Mutating a minibinder against a LysR-family regulator

The target was a regulatory helix-turn-helix protein of the LysR family, from Alphaproteobacteria.

Target sequence: MHLRTERSDVNMNLLRSFCVIAEEKGITAAAKRLRMSQPSVSLALQRLEEQLGCQLVFRGSRHFALTRRGERIYQECAEILRGVHRIAELSQEHSDEAYGTLTLSVISRLRSGLLD

Starting binder sequence: EEEEEEEGESAEELRERAERLMEVFGDFFEEIVKEAIENGLSPEQIQMLKDQFEKSFMRLLASQ

Structure prediction before any mutation:
């Protein structure tokens, strides 16, 4: 968590916050895990839903529940985050500088080639 | 907010949702790669992240 959580409060990746909310089944526990305030976590979820144009979490229930779209997004984001943890375990190896070209290519392809 | 989820939404609505998803996922991936680089991950490790991300994203699009 040395990744500047406070800086992430404002520009925290919305999907990362959502994955933790889903995993913890609620804002309160997610906020503790993310080391963010509850309002910041709630805002991140709200902004994500607004940006996606759909709800990911049902409101008004006593039980935490993901919508169908929320479940699908969570599954894929959780898979990516688990991969990050696995790959970070390899980080005791030295870094390389070839990342820039691959990163730009992946992002470009995703943004322009949304529907292969 | 609960029972009004439409299964048969228009092609336009699907496209808009996919585009929004692409924006959100792009930001997500950028952050992950930025952190990976800062933590010294190799190009091979970054390629593993890329491959996983693409598969997950494509599955998500297919399940829309």
């Amino acid at each position: 968590m040395h990744l500047r959580t406070e800086r992430s409060d404002v520009n925290m990746n919305l999907l990362r916050s959502f994955c933790v909310i889903a995993e913890e089944k609620g804002i309160t526990a997610a906020a503790k895990r993310l080391r963010m305030s509850q309002p910041s976590v709630s805002l991140a979820l709200q902004r994500l839903e607004e940006q996606l144009g759909c709800q990911l979490v049902f409101r008004g229930s006593r039980h935490f529940a993901l919508t169908r779209r929320g479940e699908r997004i969570y599954q894929e984001c959780a898979e990516i985050l688990r991969g990050v943890h696995r790959i970070a375990e390899l980080s005791q190896e030295h870094s390389d500088e070839a990342y820039g070209t691959l990163t730009l290519s992946v992002i470009s392809r995703l943004r322009s080639g949304l529907l292969d | 907010e609960e029972e009004e989820e439409e299964e048969g939404e228009s092609a336009e609505e699907l496209r808009e949702r996919a585009e929004r998803l692409m924006e959100v996922f792009g930001d997500f991936f950028e952050e992950i790669v930025k952190e990976a680089i800062e933590n010294g991950l190799s190009p091979e490790q970054i390629q593993m992240l890329k491959d996983q991300f693409e598969k997950s994203f494509m599955r998500l699009l297919a399940s829309q």

All structures and binding effects described here were predicted by computation, not measured in a laboratory.

Variant 1. The binder received Phe28→Asn, Glu30→Phe and Glu31→Gln in helix 1, and Ile46→Val in helix 2. Phe28 had rested against target Leu15, Arg16, Cys77, Ile80 and Leu81, Glu31 had grazed target Asn13, and the others had no stable contacts. Predicted binding was greatly reduced, with no reliable placement of the binder. A small amide probably could not replace the ring in that largely hydrophobic pocket.

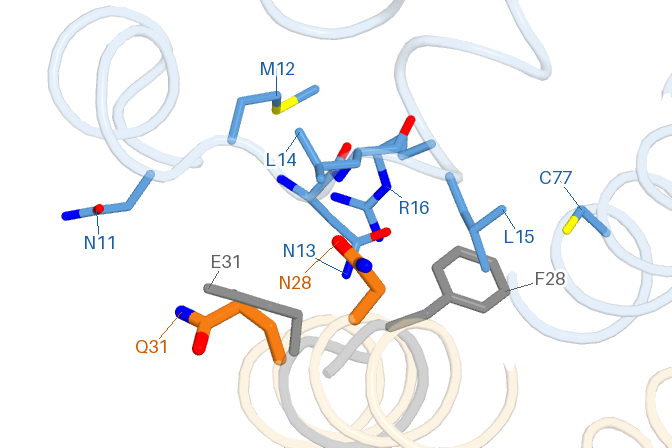
Phe28→Asn and Glu31→Gln overlaid on the parent complex near target Asn13, Leu15, Arg16 and Cys77, with old side chains gray, new ones orange and target residues blue. Dashes in these pictures mark polar contacts in a single prediction; a bond that most other predictions lack is treated as absent in the text.

Variant 2. Arg20→Gln and Ile37→Thr in helix 1 accompanied Gln45→Ser in helix 2. Arg20 had lain against target Gln51 and Leu52, Gln45 had hydrogen-bonded to the target's Ile87 backbone, and Ile37 had no lasting contact. The variant was predicted to bind far more weakly. No dependable arrangement emerged, perhaps because the shorter residues at 20 and 45 fell short of their partners.

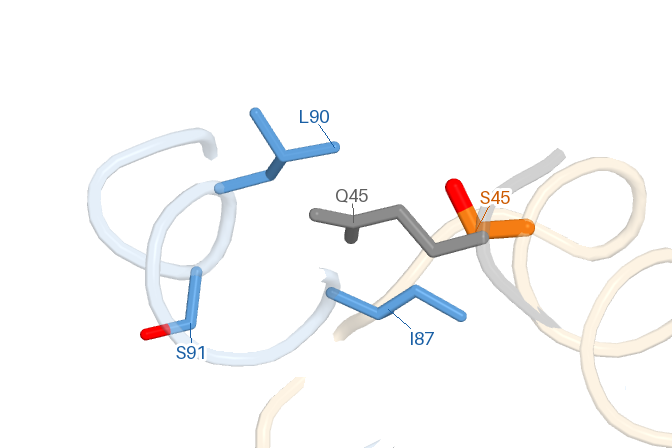
Gln45→Ser overlaid on the parent complex near target Ile87, Leu90 and Ser91.

Variant 3. Gly26→Glu in helix 1 and Ser42→Tyr in the connecting loop replaced residues without steady target contacts. Predicted binding was reduced. Tyr42 brushed target His94 and Tyr99, and the repositioned binder gained a salt bridge from Glu35 to target Arg109. Those gains apparently did not offset losing Gln45's backbone hydrogen bond.

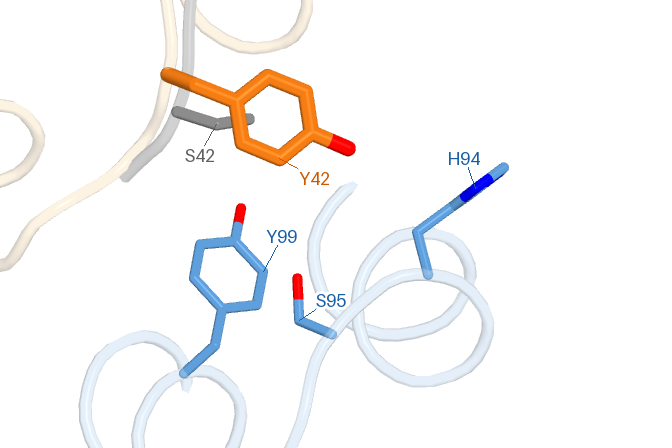
Ser42→Tyr near target His94 and Tyr99.

Variant 4. The loop mutation Gly40→Thr joined Leu49→Ile and Ser56→Arg in helix 2. Gly40 had no regular partner, Leu49 had touched target Val84 and Ile87, and Ser56 had sat against target Ile80 and hydrogen-bonded to Glu76. The set was predicted to destabilize the complex severely, and no reliable structure resulted. Arginine may have been too bulky at 56 despite the nearby acid, or the loop may have needed glycine's flexibility.

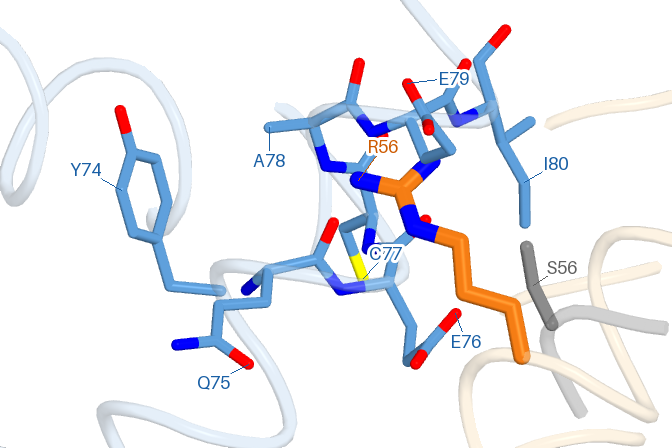
Ser56→Arg overlaid on the parent complex near target Glu76, Glu79 and Ile80.

Variant 5. Glu4→Phe changed the N-terminal tail, which had no steady contact there, and Leu41→Phe changed a loop residue that had skimmed target Ile87 and Ser91. The variant was predicted to bind more tightly and became the parent sequence. Phe41 settled against target Val84, Ile87 and Ala88, although binder Ile32 lost Val84 as the binder moved. Since Phe4 found no partner, better coverage of this hydrophobic patch was the likelier cause.

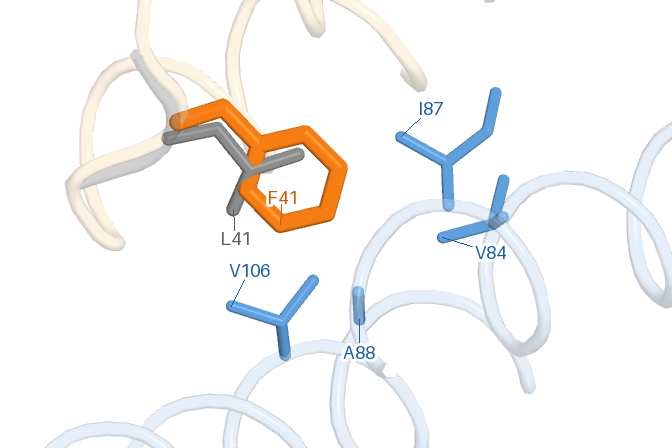
Leu41→Phe near target Val84, Ile87 and Ala88.

Variant 6. Phe25→Trp in helix 1 was paired with Gln64→Asn at the C-terminus. Phe25 had contacted target Leu15, Ile73, Cys77 and Ile80, while Gln64 had grazed target Arg69. Predicted binding was essentially unchanged, and the parent sequence was kept. Trp25 met Leu15, Glu76 and Cys77, and Asn64 leaned on Arg69, but binder Phe28 and Met48 lost target Leu81 and Leu90, respectively. The larger ring seemed tolerated without adding anything.

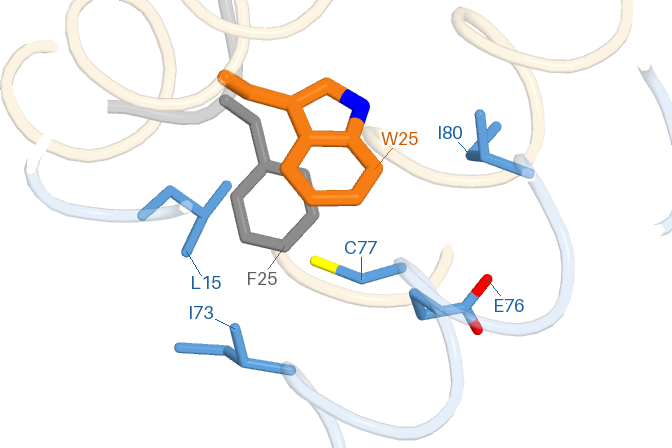
Phe25→Trp near target Leu15, Glu76 and Cys77.

Variant 7. Arg17→Tyr, Val24→Ser and Glu35→Gln in helix 1 came with Phe53→Trp in helix 2. Arg17 had adjoined the like-charged target Arg69, and Val24 had nestled among target Leu15, Leu48, Gln51 and Leu52. Phe53 had brushed target Ile80, and Glu35 had no stable partner. Weaker binding was predicted. Tyr17 reached target Leu52, Cys54 and Arg69, while Gln35 and Trp53 made only glancing contacts. Ser24 scarcely met valine's partners, suggesting that it underfilled the leucine-lined site.

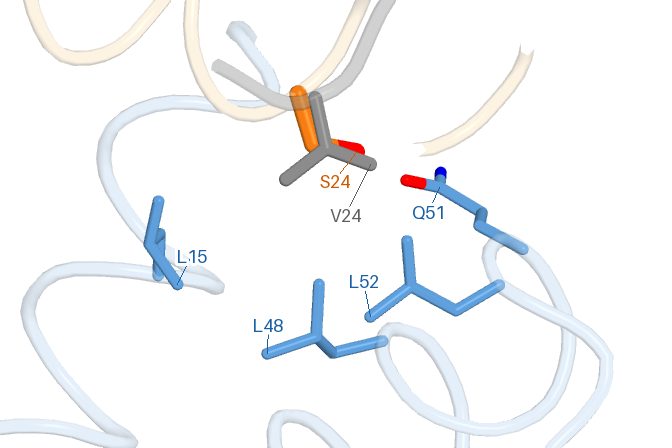
Val24→Ser near target Leu15, Leu48, Gln51 and Leu52.

Variant 8. The mutations were Glu3→Asn in the tail, Asn39→Ala in helix 1, Gln52→Glu in helix 2 and Gln64→Leu. Gln52 had hydrogen-bonded to target Arg86 and the Glu79 backbone, while the others had little or no contact. They were predicted to destabilize the complex. Glu52 formed a salt bridge with Arg86 but, lacking a donor group, gave up the backbone bond. Phe41, Gln45 and Met48 also lost target contacts, which may have outweighed the new charge pair.

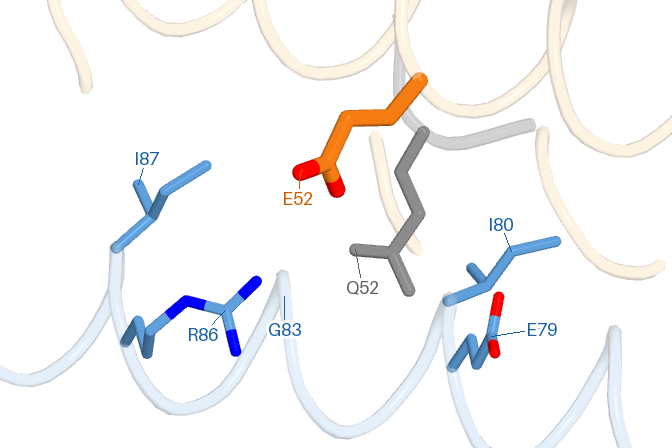
Gln52→Glu near target Glu79 and Arg86.

Variant 9. Glu35→Met altered a helix 1 residue without a steady partner, and Phe41→Tyr altered the loop ring covering target Val84, Ile87 and Ala88. Predicted binding was reduced. Met35 reached target Leu110 and Gln45 gained a hydrogen bond to target Ser91, but Tyr41 lost Val84. The hydroxyl may have suited that nonpolar patch poorly.

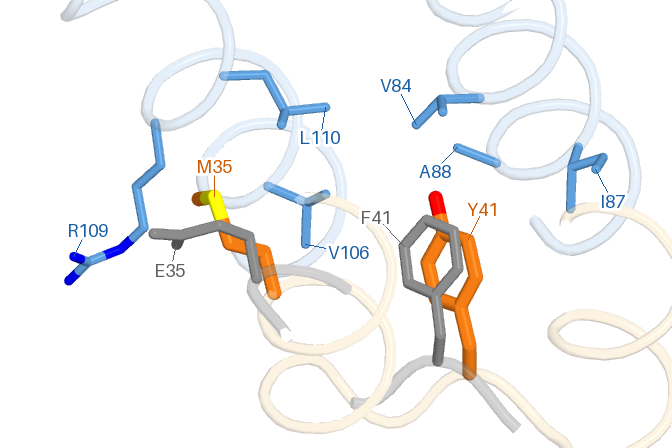
Phe41→Tyr and Glu35→Met near target Val84, Ile87, Ala88 and Leu110.

Variant 10. Phe28→Tyr in the helix 1 pocket position was combined with Gln45→His and Arg59→Ala in helix 2. Phe28 had touched target Leu15, Cys77, Ile80 and Leu81, Gln45 had bonded to the target's Ile87 backbone, and Arg59 had formed a salt bridge with target Glu76. Much weaker binding was predicted. Tyr28 lost Leu81, His45 lost the hydrogen bond and Ala59 lost the salt bridge, so any of the three could have contributed.

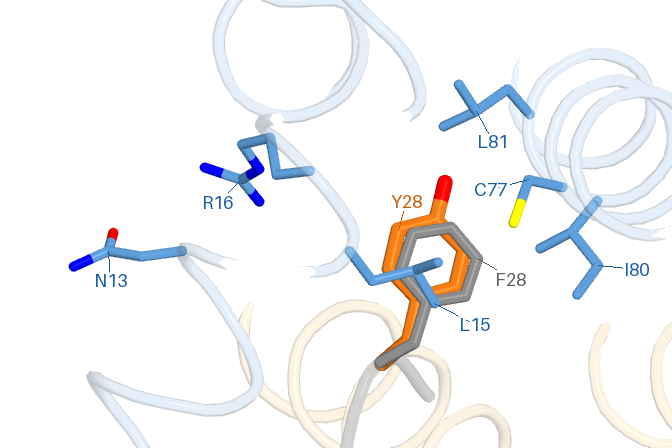
Phe28→Tyr near target Leu15, Cys77, Ile80 and Leu81.

Variant 11. Glu2→Pro and Glu5→Asp, at tail positions without steady contacts, joined Arg17→Gln and Glu31→Asp in helix 1. Arg17 had sat beside target Arg69, and Glu31 against target Asn13. The mutations were predicted to stabilize the complex, and this became the parent sequence. Gln17 stayed clear of the target, Asp31 lightly touched Asn13 and Arg16, and binder Arg20 gained a hydrogen bond to the target's Glu50 backbone. Relief of charge repulsion may have helped, although removing Arg17 had not sufficed in variant 7.

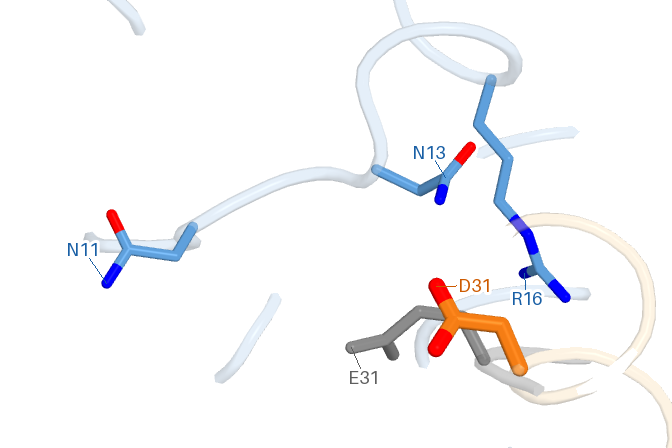
Glu31→Asp near target Asn13 and Arg16.

Variant 12. Ile37→Val changed a helix 1 residue with no regular target contact, and Leu49→Tyr changed the helix 2 residue against target Val84 and Ile87. Predicted binding fell sharply, and the binder could not be placed with confidence. Tyrosine was plausibly too large for the space, though an effect of Val37 on the binder's fold was not excluded.

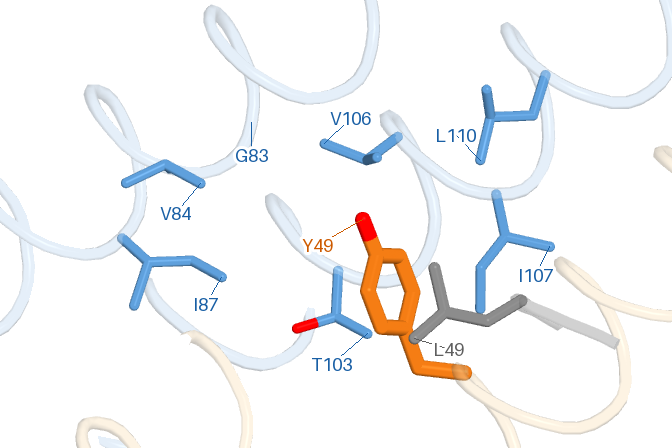
Leu49→Tyr near target Val84 and Ile87.

Variant 13. Glu19→Arg in helix 1 accompanied Leu49→Ile and Ser56→Ala in helix 2. Glu19 had no steady partner, Leu49 had touched target Val84 and Ile87, and Ser56 had hydrogen-bonded to target Glu76. Predicted binding was improved, making this the parent sequence. Arg19 found no partner, Ile49 kept Val84, and Ala56 fitted against Glu76 and Ile80. Binder Gln52 traded its Glu79 backbone bond for contact with target Gly83. Small, helix-favoring alanine may have suited the close approach, and Ile49 now looked an unlikely sole cause of variant 4's result.

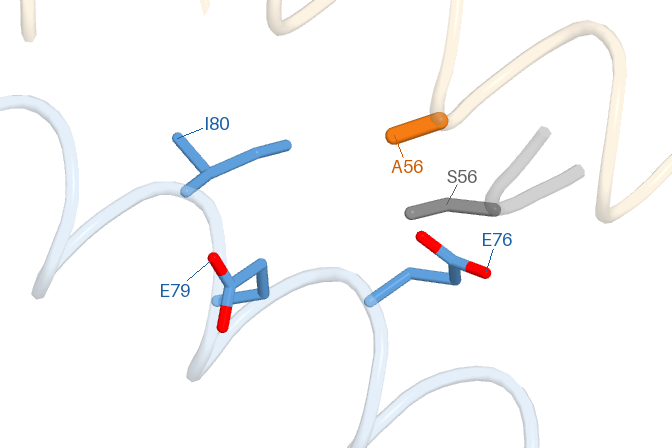
Ser56→Ala near target Glu76 and Ile80.

Variant 14. Asp27→Pro and Glu35→Met in helix 1 came with Gln52→Glu and, near the C-terminus, Ser63→Gly. Asp27 had grazed target Asn13 and Gln51, and Glu35 now had a salt bridge with target Arg16. Gln52 and Ser63 had touched target Gly83 and Arg72, respectively. The variant was predicted to bind far more weakly. Glu52 paired with Arg86 and Met35 reached Arg109, but Gly63 hardly met Arg72, and binder Phe28, Asp31 and Met35 all lacked contact with Arg16. Proline may also have distorted helix 1.

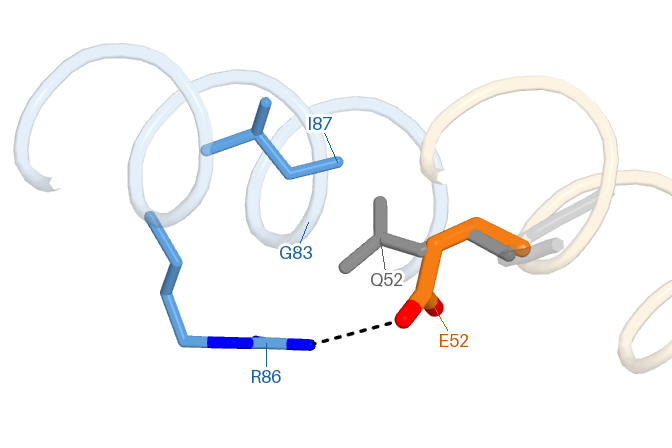
Gln52→Glu near target Gly83 and Arg86.

Variant 15. Leu21→Tyr and Phe25→Tyr altered successive turns of helix 1. Leu21 had skimmed target Leu52 and Ile73, and Phe25 had contacted target Leu15 and Cys77. The pair was predicted to destabilize the complex greatly. Tyr21 rested on Leu52, while Tyr25 lost Cys77. Because tryptophan had been tolerated at 25, burying hydroxyls or crowding at 21 seemed likelier causes than ring size at 25.

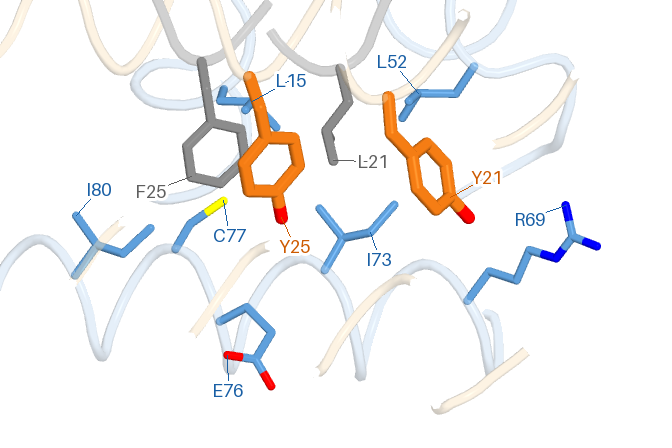
Phe25→Tyr and Leu21→Tyr near target Leu15, Leu52, Ile73 and Cys77.

Variant 16. Asp27→Pro, Gln52→Glu and Ser63→Gly recurred, this time with Gln64→Leu. The first three residues had respectively grazed target Asn13 and Gln51, touched Gly83 and touched Arg72, while Gln64 had no lasting contact. Predicted binding was greatly reduced. Pro27 made a backbone hydrogen bond to Asn13 and Leu64 met target Arg69, but Glu52 formed no salt bridge and binder Arg20 lost target Glu50 and Leu52. With Glu35 retained, suspicion fell on the three recurring mutations, especially the mid-helix proline.

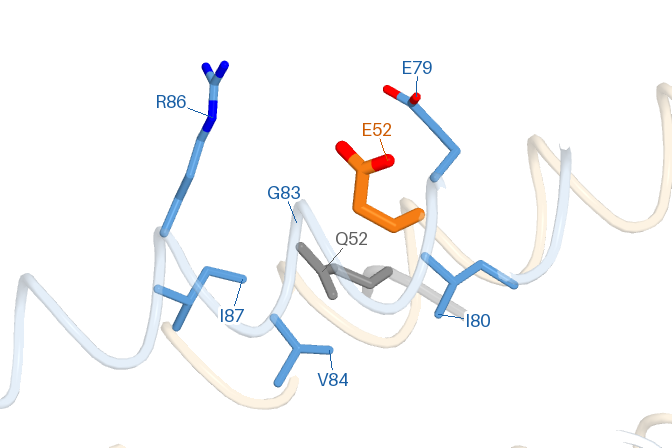
Gln52→Glu near target Ile80, Gly83 and Arg86.

Variant 17. Val24→Glu in helix 1 joined Glu44→Phe and Arg59→Leu in helix 2. Val24 had occupied the site lined by target Leu15, Leu48 and Leu52, Arg59 had paired with target Glu76, and Glu44 had no steady partner. Far weaker binding was predicted, without any reliable arrangement. Placing a charge among leucines and removing the salt bridge were both plausible causes.

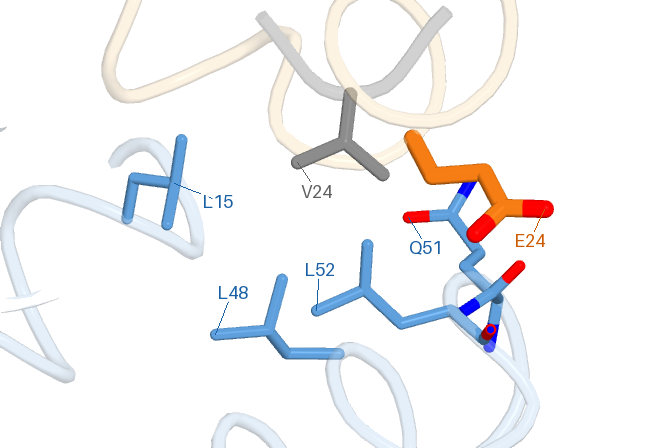
Val24→Glu overlaid on the parent complex near target Leu15, Leu48, Gln51 and Leu52.

Variant 13 was the best design overall, predicted to bind far more tightly than the start through a confidently modelled interface. It carried the mutations of variants 5, 11 and 13.

Final binder sequence: EPEFDEEGESAEELREQARRLMEVFGDFFEDIVKEAIENGFSPEQIQMIKDQFEKAFMRLLASQ

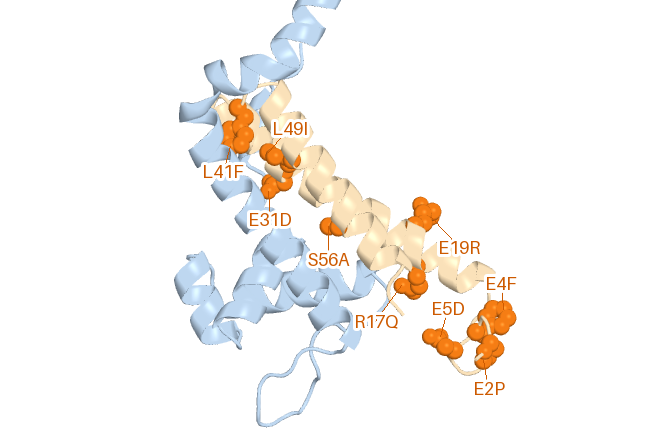
The final complex, with the target pale blue, the binder pale orange and side chains that differ from the start shown as orange spheres.

Because mutations came in groups, individual preferences remained inferences. The predictions favored a hydrophobic center: binder Val24 among target Leu15, Leu48 and Leu52, Phe25 against Leu15 and Cys77, and Phe28 against Leu15, Cys77, Ile80 and Leu81. Farther along, they favored Phe41 over target Val84, Ile87 and Ala88, an aliphatic residue at 49, and small Ala56 against target Glu76 and Ile80.

Around this center, they favored polar partners: binder Asp31 and Glu35 for target Arg16, Arg59 for target Glu76, and Arg20 and Gln45 for the target's Glu50 and Ile87 backbones. Neutral glutamine was preferred at 17 and 52. The changes to avoid, by these predictions, were polar residues at 24, asparagine at 28, tyrosine at 21, 25, 28, 41 or 49, arginine at 56, proline at 27, and new salt bridges gained at the expense of existing contacts.